Designing a minibinder against a TetR-type protein

The target was an HTH TetR-type domain-containing protein from Pseudomonadota, possibly a single domain of it. The site was mostly helical, with exposed hydrophobic side chains among charged ones.

Target sequence: MRNSEKPVTPVPTPNQKPMKPGQTSAAPPFKRKRQSRAPELRRHELLQAATALFEEKGVAATAISDITERANVAKGTFYLYFASKDELIAALWKDYVDGFMQIADAVDASTARRAPQPGNILELIARLTHHALDHAALHRLVYGSADAAAIALCRQSDENILERLLASMQRNLAGAGWTKSERELQASLIFHGLDGALHRAIMPGGRIDRARFVRSVRRFAANALQLPDEAR

The starting binder had 81 residues: SSSLSSLSAAGKLIEALYLIRLAAARSAASASSGEELELRRFRFPYRDSDGRRREFSEEARVSPSAARRLRRALREVFPSS

Predicted structure:
Amino acid sequence: MRNSEKPVTPVPTPNQKPMKPGQTSAAPPFKRKRQSRAPELRRHELLQAATALFEEKGVAATAISDITERANVAKGTFYLYFASKDELIAALWKDYVDGFMQIADAVDASTARRAPQPGNILELIARLTHHALDHAALHRLVYGSADAAAIALCRQSDENILERLLASMQRNLAGAGWTKSERELQASLIFHGLDGALHRAIMPGGRIDRARFVRSVRRFAANALQLPDEAR
Amino acid sequence: SSSLSSLSAAGKLIEALYLIRLAAARSAASASSGEELELRRFRFPYRDSDGRRREFSEEARVSPSAARRLRRALREVFPSS
């Protein structure tokens, strides 16, 4: 019974919000048949289902009904969140890119009580690396599209993540004797080296030894910045 | 790579989202030097991968000058028929 398919009834939302789990949110009887979920959770579940299916059989072979079935929602529920597979793919990319900035903010918050120190740079790099590995399927999807991959990823790497890495180096290497242009070159080398290493690890498919990959990236970055690797 | 007109529907949506994010970031930097930001909506028709007509619609806080530049760039991503 635990591994059997659960009955899933559509939970239409009054304003694109899923119904609460185990409850109906309104007088209309249709909503009483189904546990509702928070709108952000339902959207996330659709994105997760689509990602898994795209990895298993590709975008072209994945029907919208496959996505709703995998996410355990009614077929019409997809259209409450996305007009098309193209919009879902763009939403995956947007969430992925926004996630790098959210991670940089979280690292800043978690280290706010500490004096600036070089280990904060390595923590940022490690957290960004984990985020990229969490989205390996999206990476393959974007780079598997010749028209989208080169533009989106190049612009992403040139504008936001590199700027946050450089700001972290500026803050955490004060007094280390580096010029501004040396910091900029080092940040660029680390970022593009990481991006290339991620690409080569992700594109073949299959399993990536995450712990080993992150340890290697941390060691590389520590050596490039002449820092001890404090997270051994 | 290729011209903007040869991008797939998903590629055009990703490019548009990138352009909007970049304009918003640059506008925020200019606001620290005193330029006023406004919440603006950017709407453009496009065809999805099934050939159906859809509308791209996103909001961003941008300066008036950035909004004008962004609209020009987005017209290149979503050329009218």
């Amino acid at each position: 019974m635990r591994n059997s398919e659960k009955p899933v009834t559509p939970v239409p939302t009054p304003n694109q919000k899923p119904m609460k789990p185990g409850q109906t949110s309104a007088a209309p009887p249709f909503k009483r048949k189904r546990q509702s979920r928070a709108p952000e959770l339902r959207r996330h579940e659709l994105l997760q289902a689509a990602t898994a299916l795209f990895e298993e059989k590709g975008v072209a072979a994945t029907a919208i009904s496959d996505i709703t079935e995998r996410a355990n929602v009614a077929k019409g529920t997809f259209y409450l969140y996305f007009a098309s597979k193209d919009e879902l793919i763009a939403a995956l990319w947007k969430d992925y890119v926004d996630g790098f900035m959210q991670i940089a903010d979280a690292v800043d918050a978690s280290t706010a009580r500490r004096a600036p120190q070089p280990g904060n740079i390595l923590e940022l790099i490690a957290r960004l690396t984990h985020h990229a590995l969490d989205h390996a399927a999206l990476h393959r999807l974007v780079y598997g599209s010749a028209d989208a991959a080169a533009i989106a990823l190049c612009r992403q790497s040139d504008e936001n993540i590199l700027e946050r890495l450089l700001a972290s180096m500026q803050r955490n290497l004060a007094g280390a004797g580096w010029t501004k242009s040396e910091r900029e070159l080092q940040a660029s080398l680390i970022f593009h080296g990481l991006d290339g290493a991620l690409h080569r690890a992700i594109m073949p498919g299959g399993r990536i030894d995450r712990a080993r990959f992150v340890r290697s990236v941390r060691r590389f970055a520590a050596n490039a910045l002449q820092l001890p690797d404090e997270a051994r | 790579s290729s011209s903007l007109s040869s991008l797939s529907a998903a590629g055009k949506l990703i490019e548009a989202l990138y352009l909007i994010r970049l304009a918003a970031a640059r506008s925020a930097a200019s606001a620290s030097s005193g330029e006023e930001l406004e919440l603006r909506r950017f709407r453009f028709p496009y065809r999805d991968s099934d050939g159906r007509r859809r509308e791209f619609s996103e909001e961003a806080r941008v300066s008036p000058s950035a909004a004008r530049r962004l609209r020009r760039a987005l017209r290149e991503v979503f050329p009218s028929s």

Its second helix lay across target Asp86, Ala90 and Trp93, while two strands and their connecting loop met the target around Ser84. All structures and binding effects described here came from a prediction model, and none from laboratory measurement.

1. The first design changed Ser8 to His, Ala10 to Arg and Arg26 to His, and was predicted to bind worse than the start. Ser8 had hydrogen-bonded to target Asp147, and Ala10 had sat against target Asp86 and Ile89. Larger residues may have crowded these spots, but the variant could not be placed reliably and no edit could be singled out.

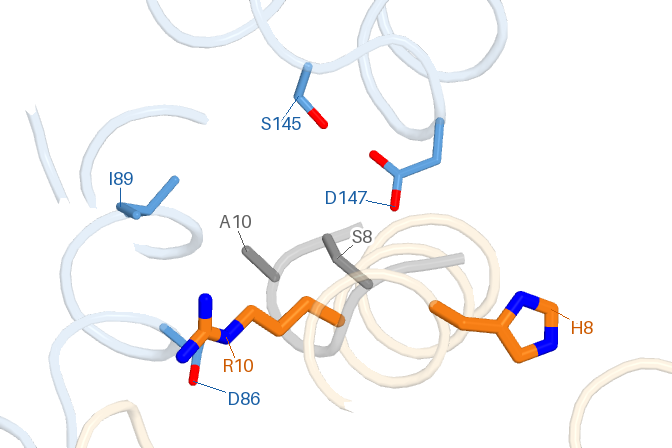
Ala10 to Arg and Ser8 to His, overlaid on the earlier pose near target Asp86, Ile89 and Asp147, with old side chains gray, new ones orange and target residues blue. Throughout, dashed lines are the polar contacts of just the one model drawn; only those that persist from model to model count as bonds in the text.

2. Asp48 to Asn came out behind in the prediction. Asp48 had rested on target Ser84, close to the like charge of target Asp86, so neutralizing it might have been expected to help. Instead the binding mode became uncertain, which the contacts did not explain.

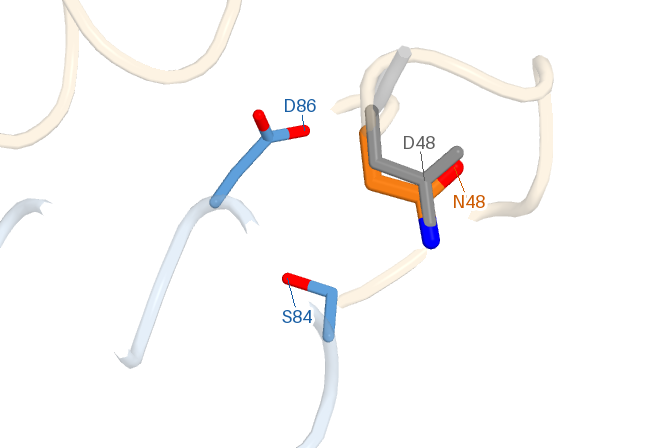
Asp48 to Asn, beside target Ser84 and Asp86.

3. With Tyr18 to Lys and Ser30 to Ala, predicted binding was greatly improved. Tyr18 had leaned on target Arg155. In a shifted pose, Lys18 lay against target Trp93, formed a salt bridge with Asp158 and hydrogen-bonded to Ser157 and the Cys154 backbone. Binder Leu4 and Leu7 gained hydrophobic contacts, while Ser8 let go of target Asp147. Position 30 made no lasting contact, so lysine was the likelier cause. This design became the incumbent.

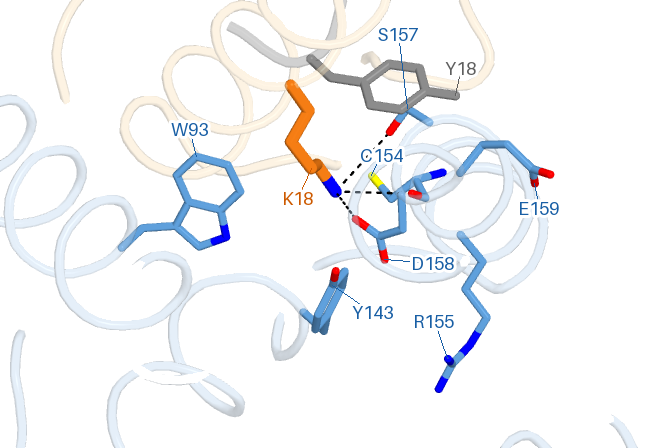
Tyr18 to Lys, among target Trp93, Cys154, Arg155, Ser157 and Asp158.

4. Leu4 to Tyr, Ala25 to Ser and Arg26 to Ala together were predicted to weaken binding. Tyr4 met target Leu153 as leucine had, and Ser25 gained a hydrogen bond to target Glu163. Ala26 gave up the arginine's glancing contact with target Glu159 and Glu163, a plausible but unisolated cost.

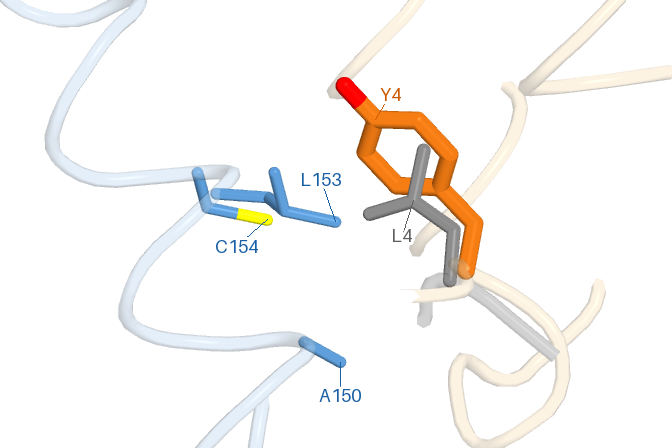
Leu4 to Tyr, near target Ala150, Leu153 and Cys154.

5. Arg21 to Thr was predicted to bind much worse. The arginine had formed a salt bridge with target Asp98, and the variant had no dependable pose. A short, neutral side chain presumably could not replace that long-reaching charge.

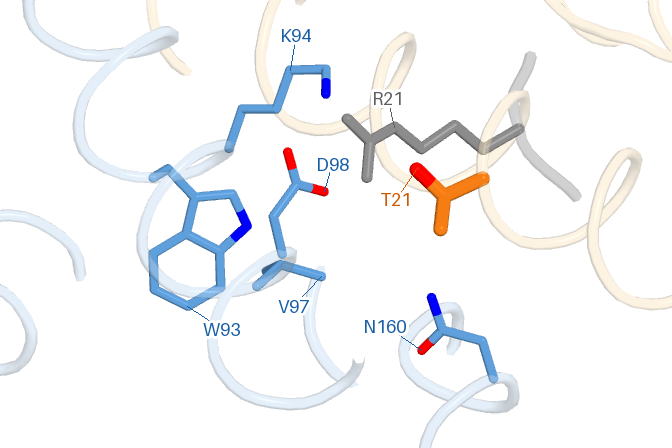
Arg21 to Thr, facing target Trp93, Val97 and Asp98.

6. A design with Lys18 to Glu, Arg40 to Phe and Arg47 to Lys came out far behind in the prediction. Its placement was unreliable. Neither arginine had held the target, so suspicion fell on Glu18, which would bring a negative charge toward target Asp158.

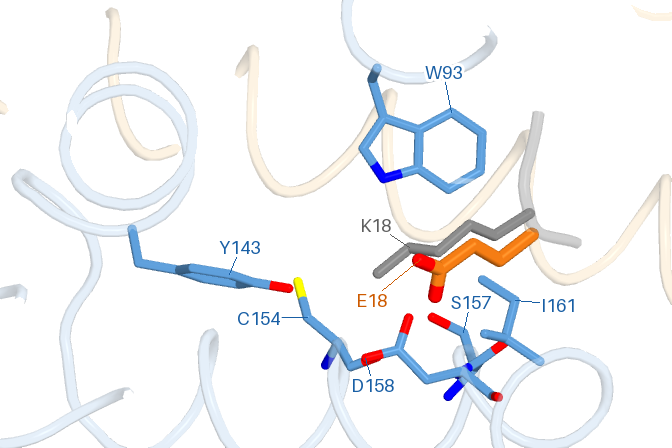
Lys18 to Glu, overlaid on the earlier pose near target Trp93, Ser157 and Asp158.

7. Gly11 to Gln was predicted to strengthen binding. Glycine had only brushed target Val142, whereas glutamine lay against it and hydrogen-bonded to its backbone, apparently filling unused space. The edit joined the incumbent.

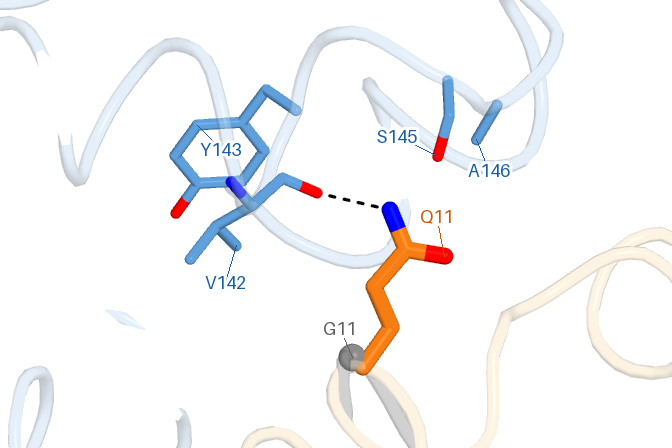
Gly11 to Gln, beside target Val142 and Tyr143.

8. With Arg26 to His alone, predicted binding was sharply reduced. In the incumbent, Arg26 had paired with target Glu163; histidine, shorter and mostly neutral, made no stable contact. Binder Glu15 also lost target Cys154 and Ser157, and Lys18 lost its bridge to target Asp158, suggesting that Arg26 steadied the helix as a whole.

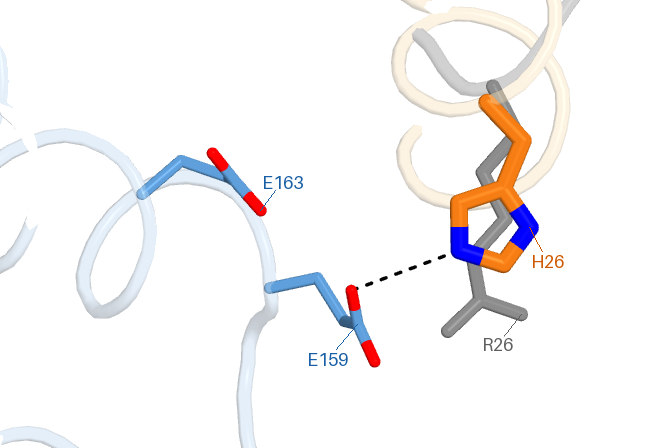
Arg26 to His, opposite target Glu159 and Glu163.

9. The Lys18 to Met design was predicted to bind far worse. Methionine still touched target Trp93 and reached Leu153, but lacked the lysine's bridge to Asp158 and its hydrogen bonds to Tyr143 and the Cys154 backbone. The pose moved, and new contacts elsewhere did not compensate. The charged tip seemed to matter beyond the aliphatic stem.

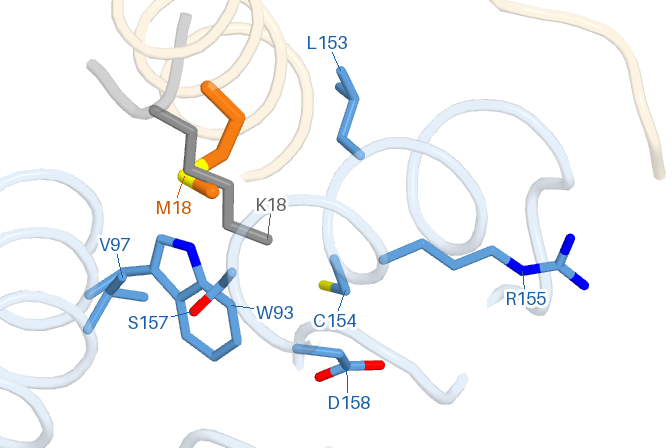
Lys18 to Met, among target Trp93, Leu153, Cys154 and Asp158.

10. Leu7 to Phe with Arg53 to Leu fell well behind in the prediction. Leu7 had fitted against target Ala150 and Cys154, while Arg53 had no persistent partner on the target. The ring may have been too bulky, though an uncertain pose and paired edits left this open.

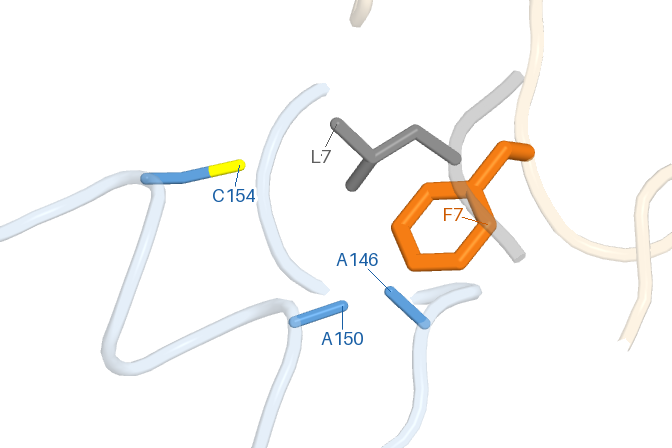
Leu7 to Phe, overlaid on the earlier pose near target Ala146, Ala150 and Cys154.

11. For Glu15 to Met, Ser49 to Thr and Glu55 to Asp, predicted binding was improved. Position 15 traded contacts with target Cys154 and Ser157 for hydrophobic packing on Leu153. Thr49 kept the serine's hydrogen bonds to target Asp86 and, with its extra methyl group, also reached Val59 and Ala60. Asp55 only grazed target Glu87. Binder Ser6 and Tyr46 gained hydrogen bonds to target Asp147 and Ser84, respectively. The credit could not be divided, and all three edits entered the incumbent.

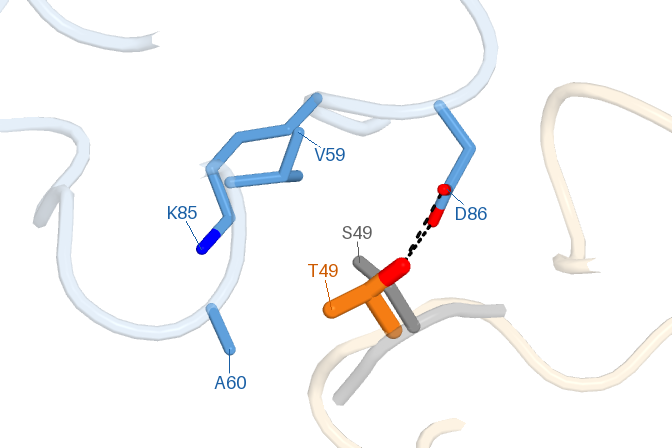
Ser49 to Thr, near target Val59, Ala60 and Asp86.

12. Met15 to Val was predicted to bind worse. The shorter side chain scarcely reached target Leu153, and its beta branch probably suited the helix less. Despite small gains elsewhere, binder Arg26 lost its bridge to target Glu159, and Thr49 drew away from target Val59 and Ala60.

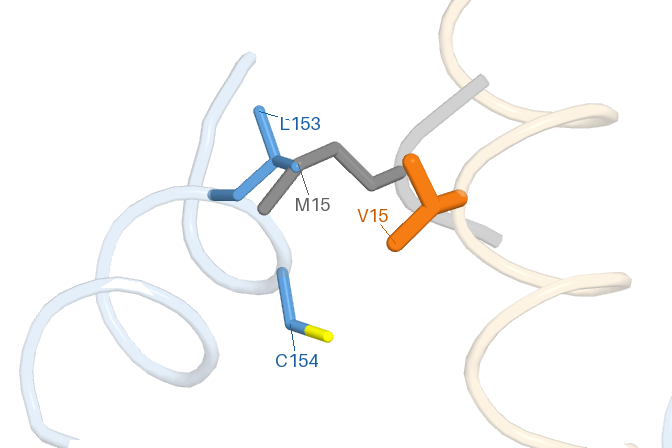
Met15 to Val, beside target Leu153 and Cys154.

13. Glu38 to Arg and Arg52 to Glu left predicted binding essentially unchanged. Neither strand position engaged the target before or after the charge reversals, and the incumbent was kept.

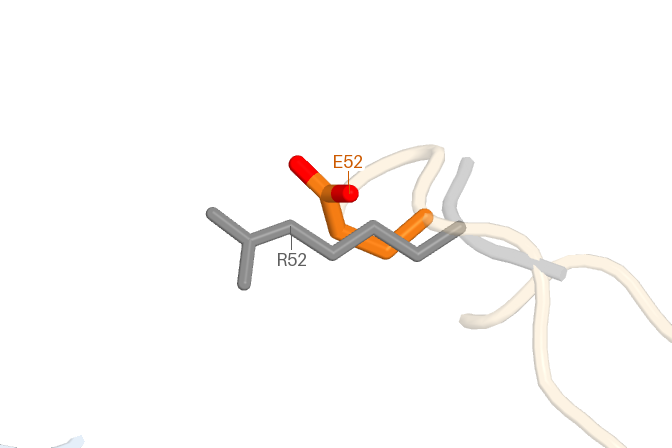
Arg52 to Glu, with no target residue near enough to draw.

14. Ala10 to Val, Arg54 to Met and Glu58 to Gly were predicted to weaken binding greatly. Val10 stayed against target Asp86 and Ile89 but lost the backbone hydrogen bond to Asp86. Met54 touched target Ala83 without the arginine's hydrogen bond to its backbone, and Gly58 gave up a salt bridge with target Lys94. Binder Leu17, Lys18 and Arg21 all came off target Trp93. Any of the edits could have contributed.

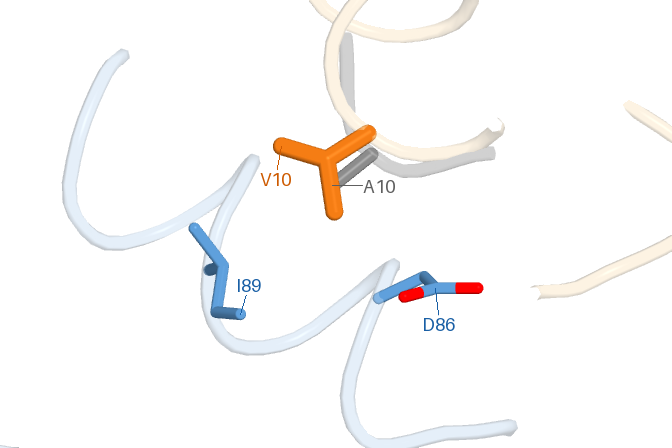
Ala10 to Val, against target Asp86 and Ile89.

15. Ser33 to Glu, Leu37 to Val and Ala66 to Ser came out about level in the prediction. None of these positions held the target in either form, and the edits were not kept.

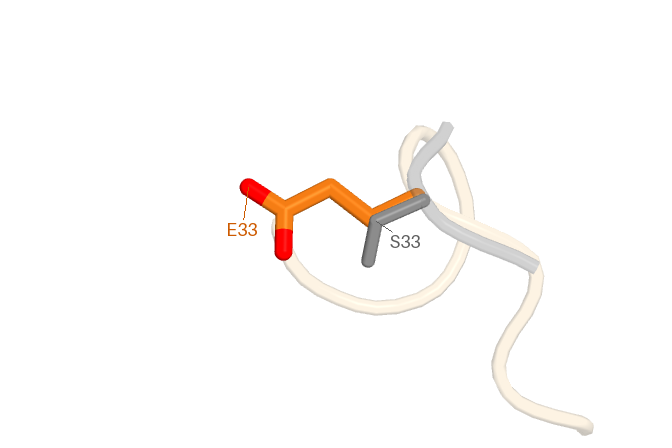
Ser33 to Glu, with no target residue within drawing range.

16. Combining Ser32 to Gly with Leu37 to Val and Ala66 to Ser made little difference to predicted binding. Position 32 also lay outside the interface, and the incumbent stayed.

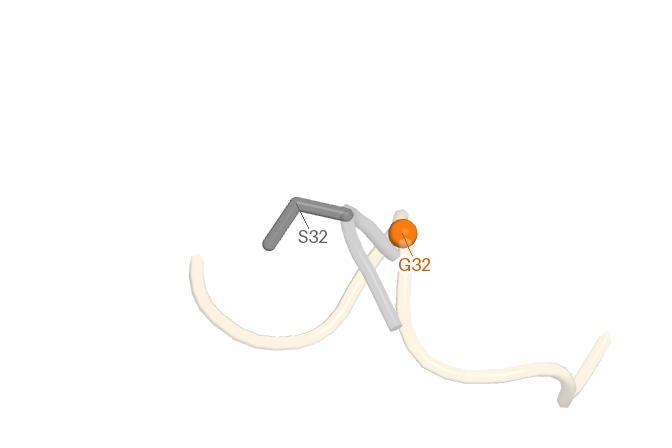
Ser32 to Gly, with no target residue close enough to show.

17. Ala66 to Ser alone was predicted to bind about as well as the incumbent. Neither side chain on the binder's third helix engaged the target, and the edit was dropped.

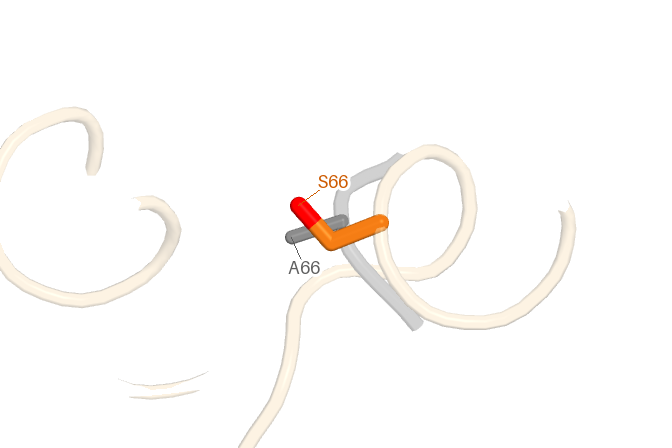
Ala66 to Ser, with no target residue nearby to draw.

The best design overall was design 11, which carried Gly11 to Gln, Glu15 to Met, Tyr18 to Lys, Ser30 to Ala, Ser49 to Thr and Glu55 to Asp. It was predicted to bind far better than the start, with a confidently modelled interface.

Final sequence: SSSLSSLSAAQKLIMALKLIRLAAARSAAAASSGEELELRRFRFPYRDTDGRRRDFSEEARVSPSAARRLRRALREVFPSS

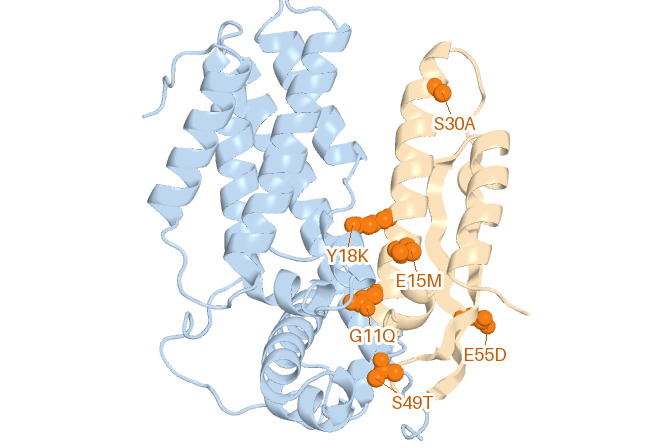
The final complex, with the target pale blue, the binder pale orange and side chains that differ from the start as orange spheres.

Against this target, the predictions favored a helix with long, positively charged side chains at 18, 21 and 26. Arg21 paired with target Asp98, and Arg26 with Glu159 or Glu163. Lys18 bridged to target Asp158 in earlier models, although in the final one it only packed on Trp93, alongside binder Ile14, Leu17 and Arg21. Position 11 did better with glutamine reaching the backbone of target Val142, and position 15 with a hydrophobic residue long enough to meet target Leu153.

Beyond the helix, the favored design had Thr49 bonding to target Asp86, Asp48 on Ser84, Arg54 at the Ala83 backbone and Glu58 opposite Lys94, though of these only Asp48 was tested alone. The predictions argued against neutralizing 18, 21, 26 or 48, against shortening Met15 and, less firmly, against enlarging Leu7 or Ala10. Edits confined to positions outside the interface offered no predicted gain.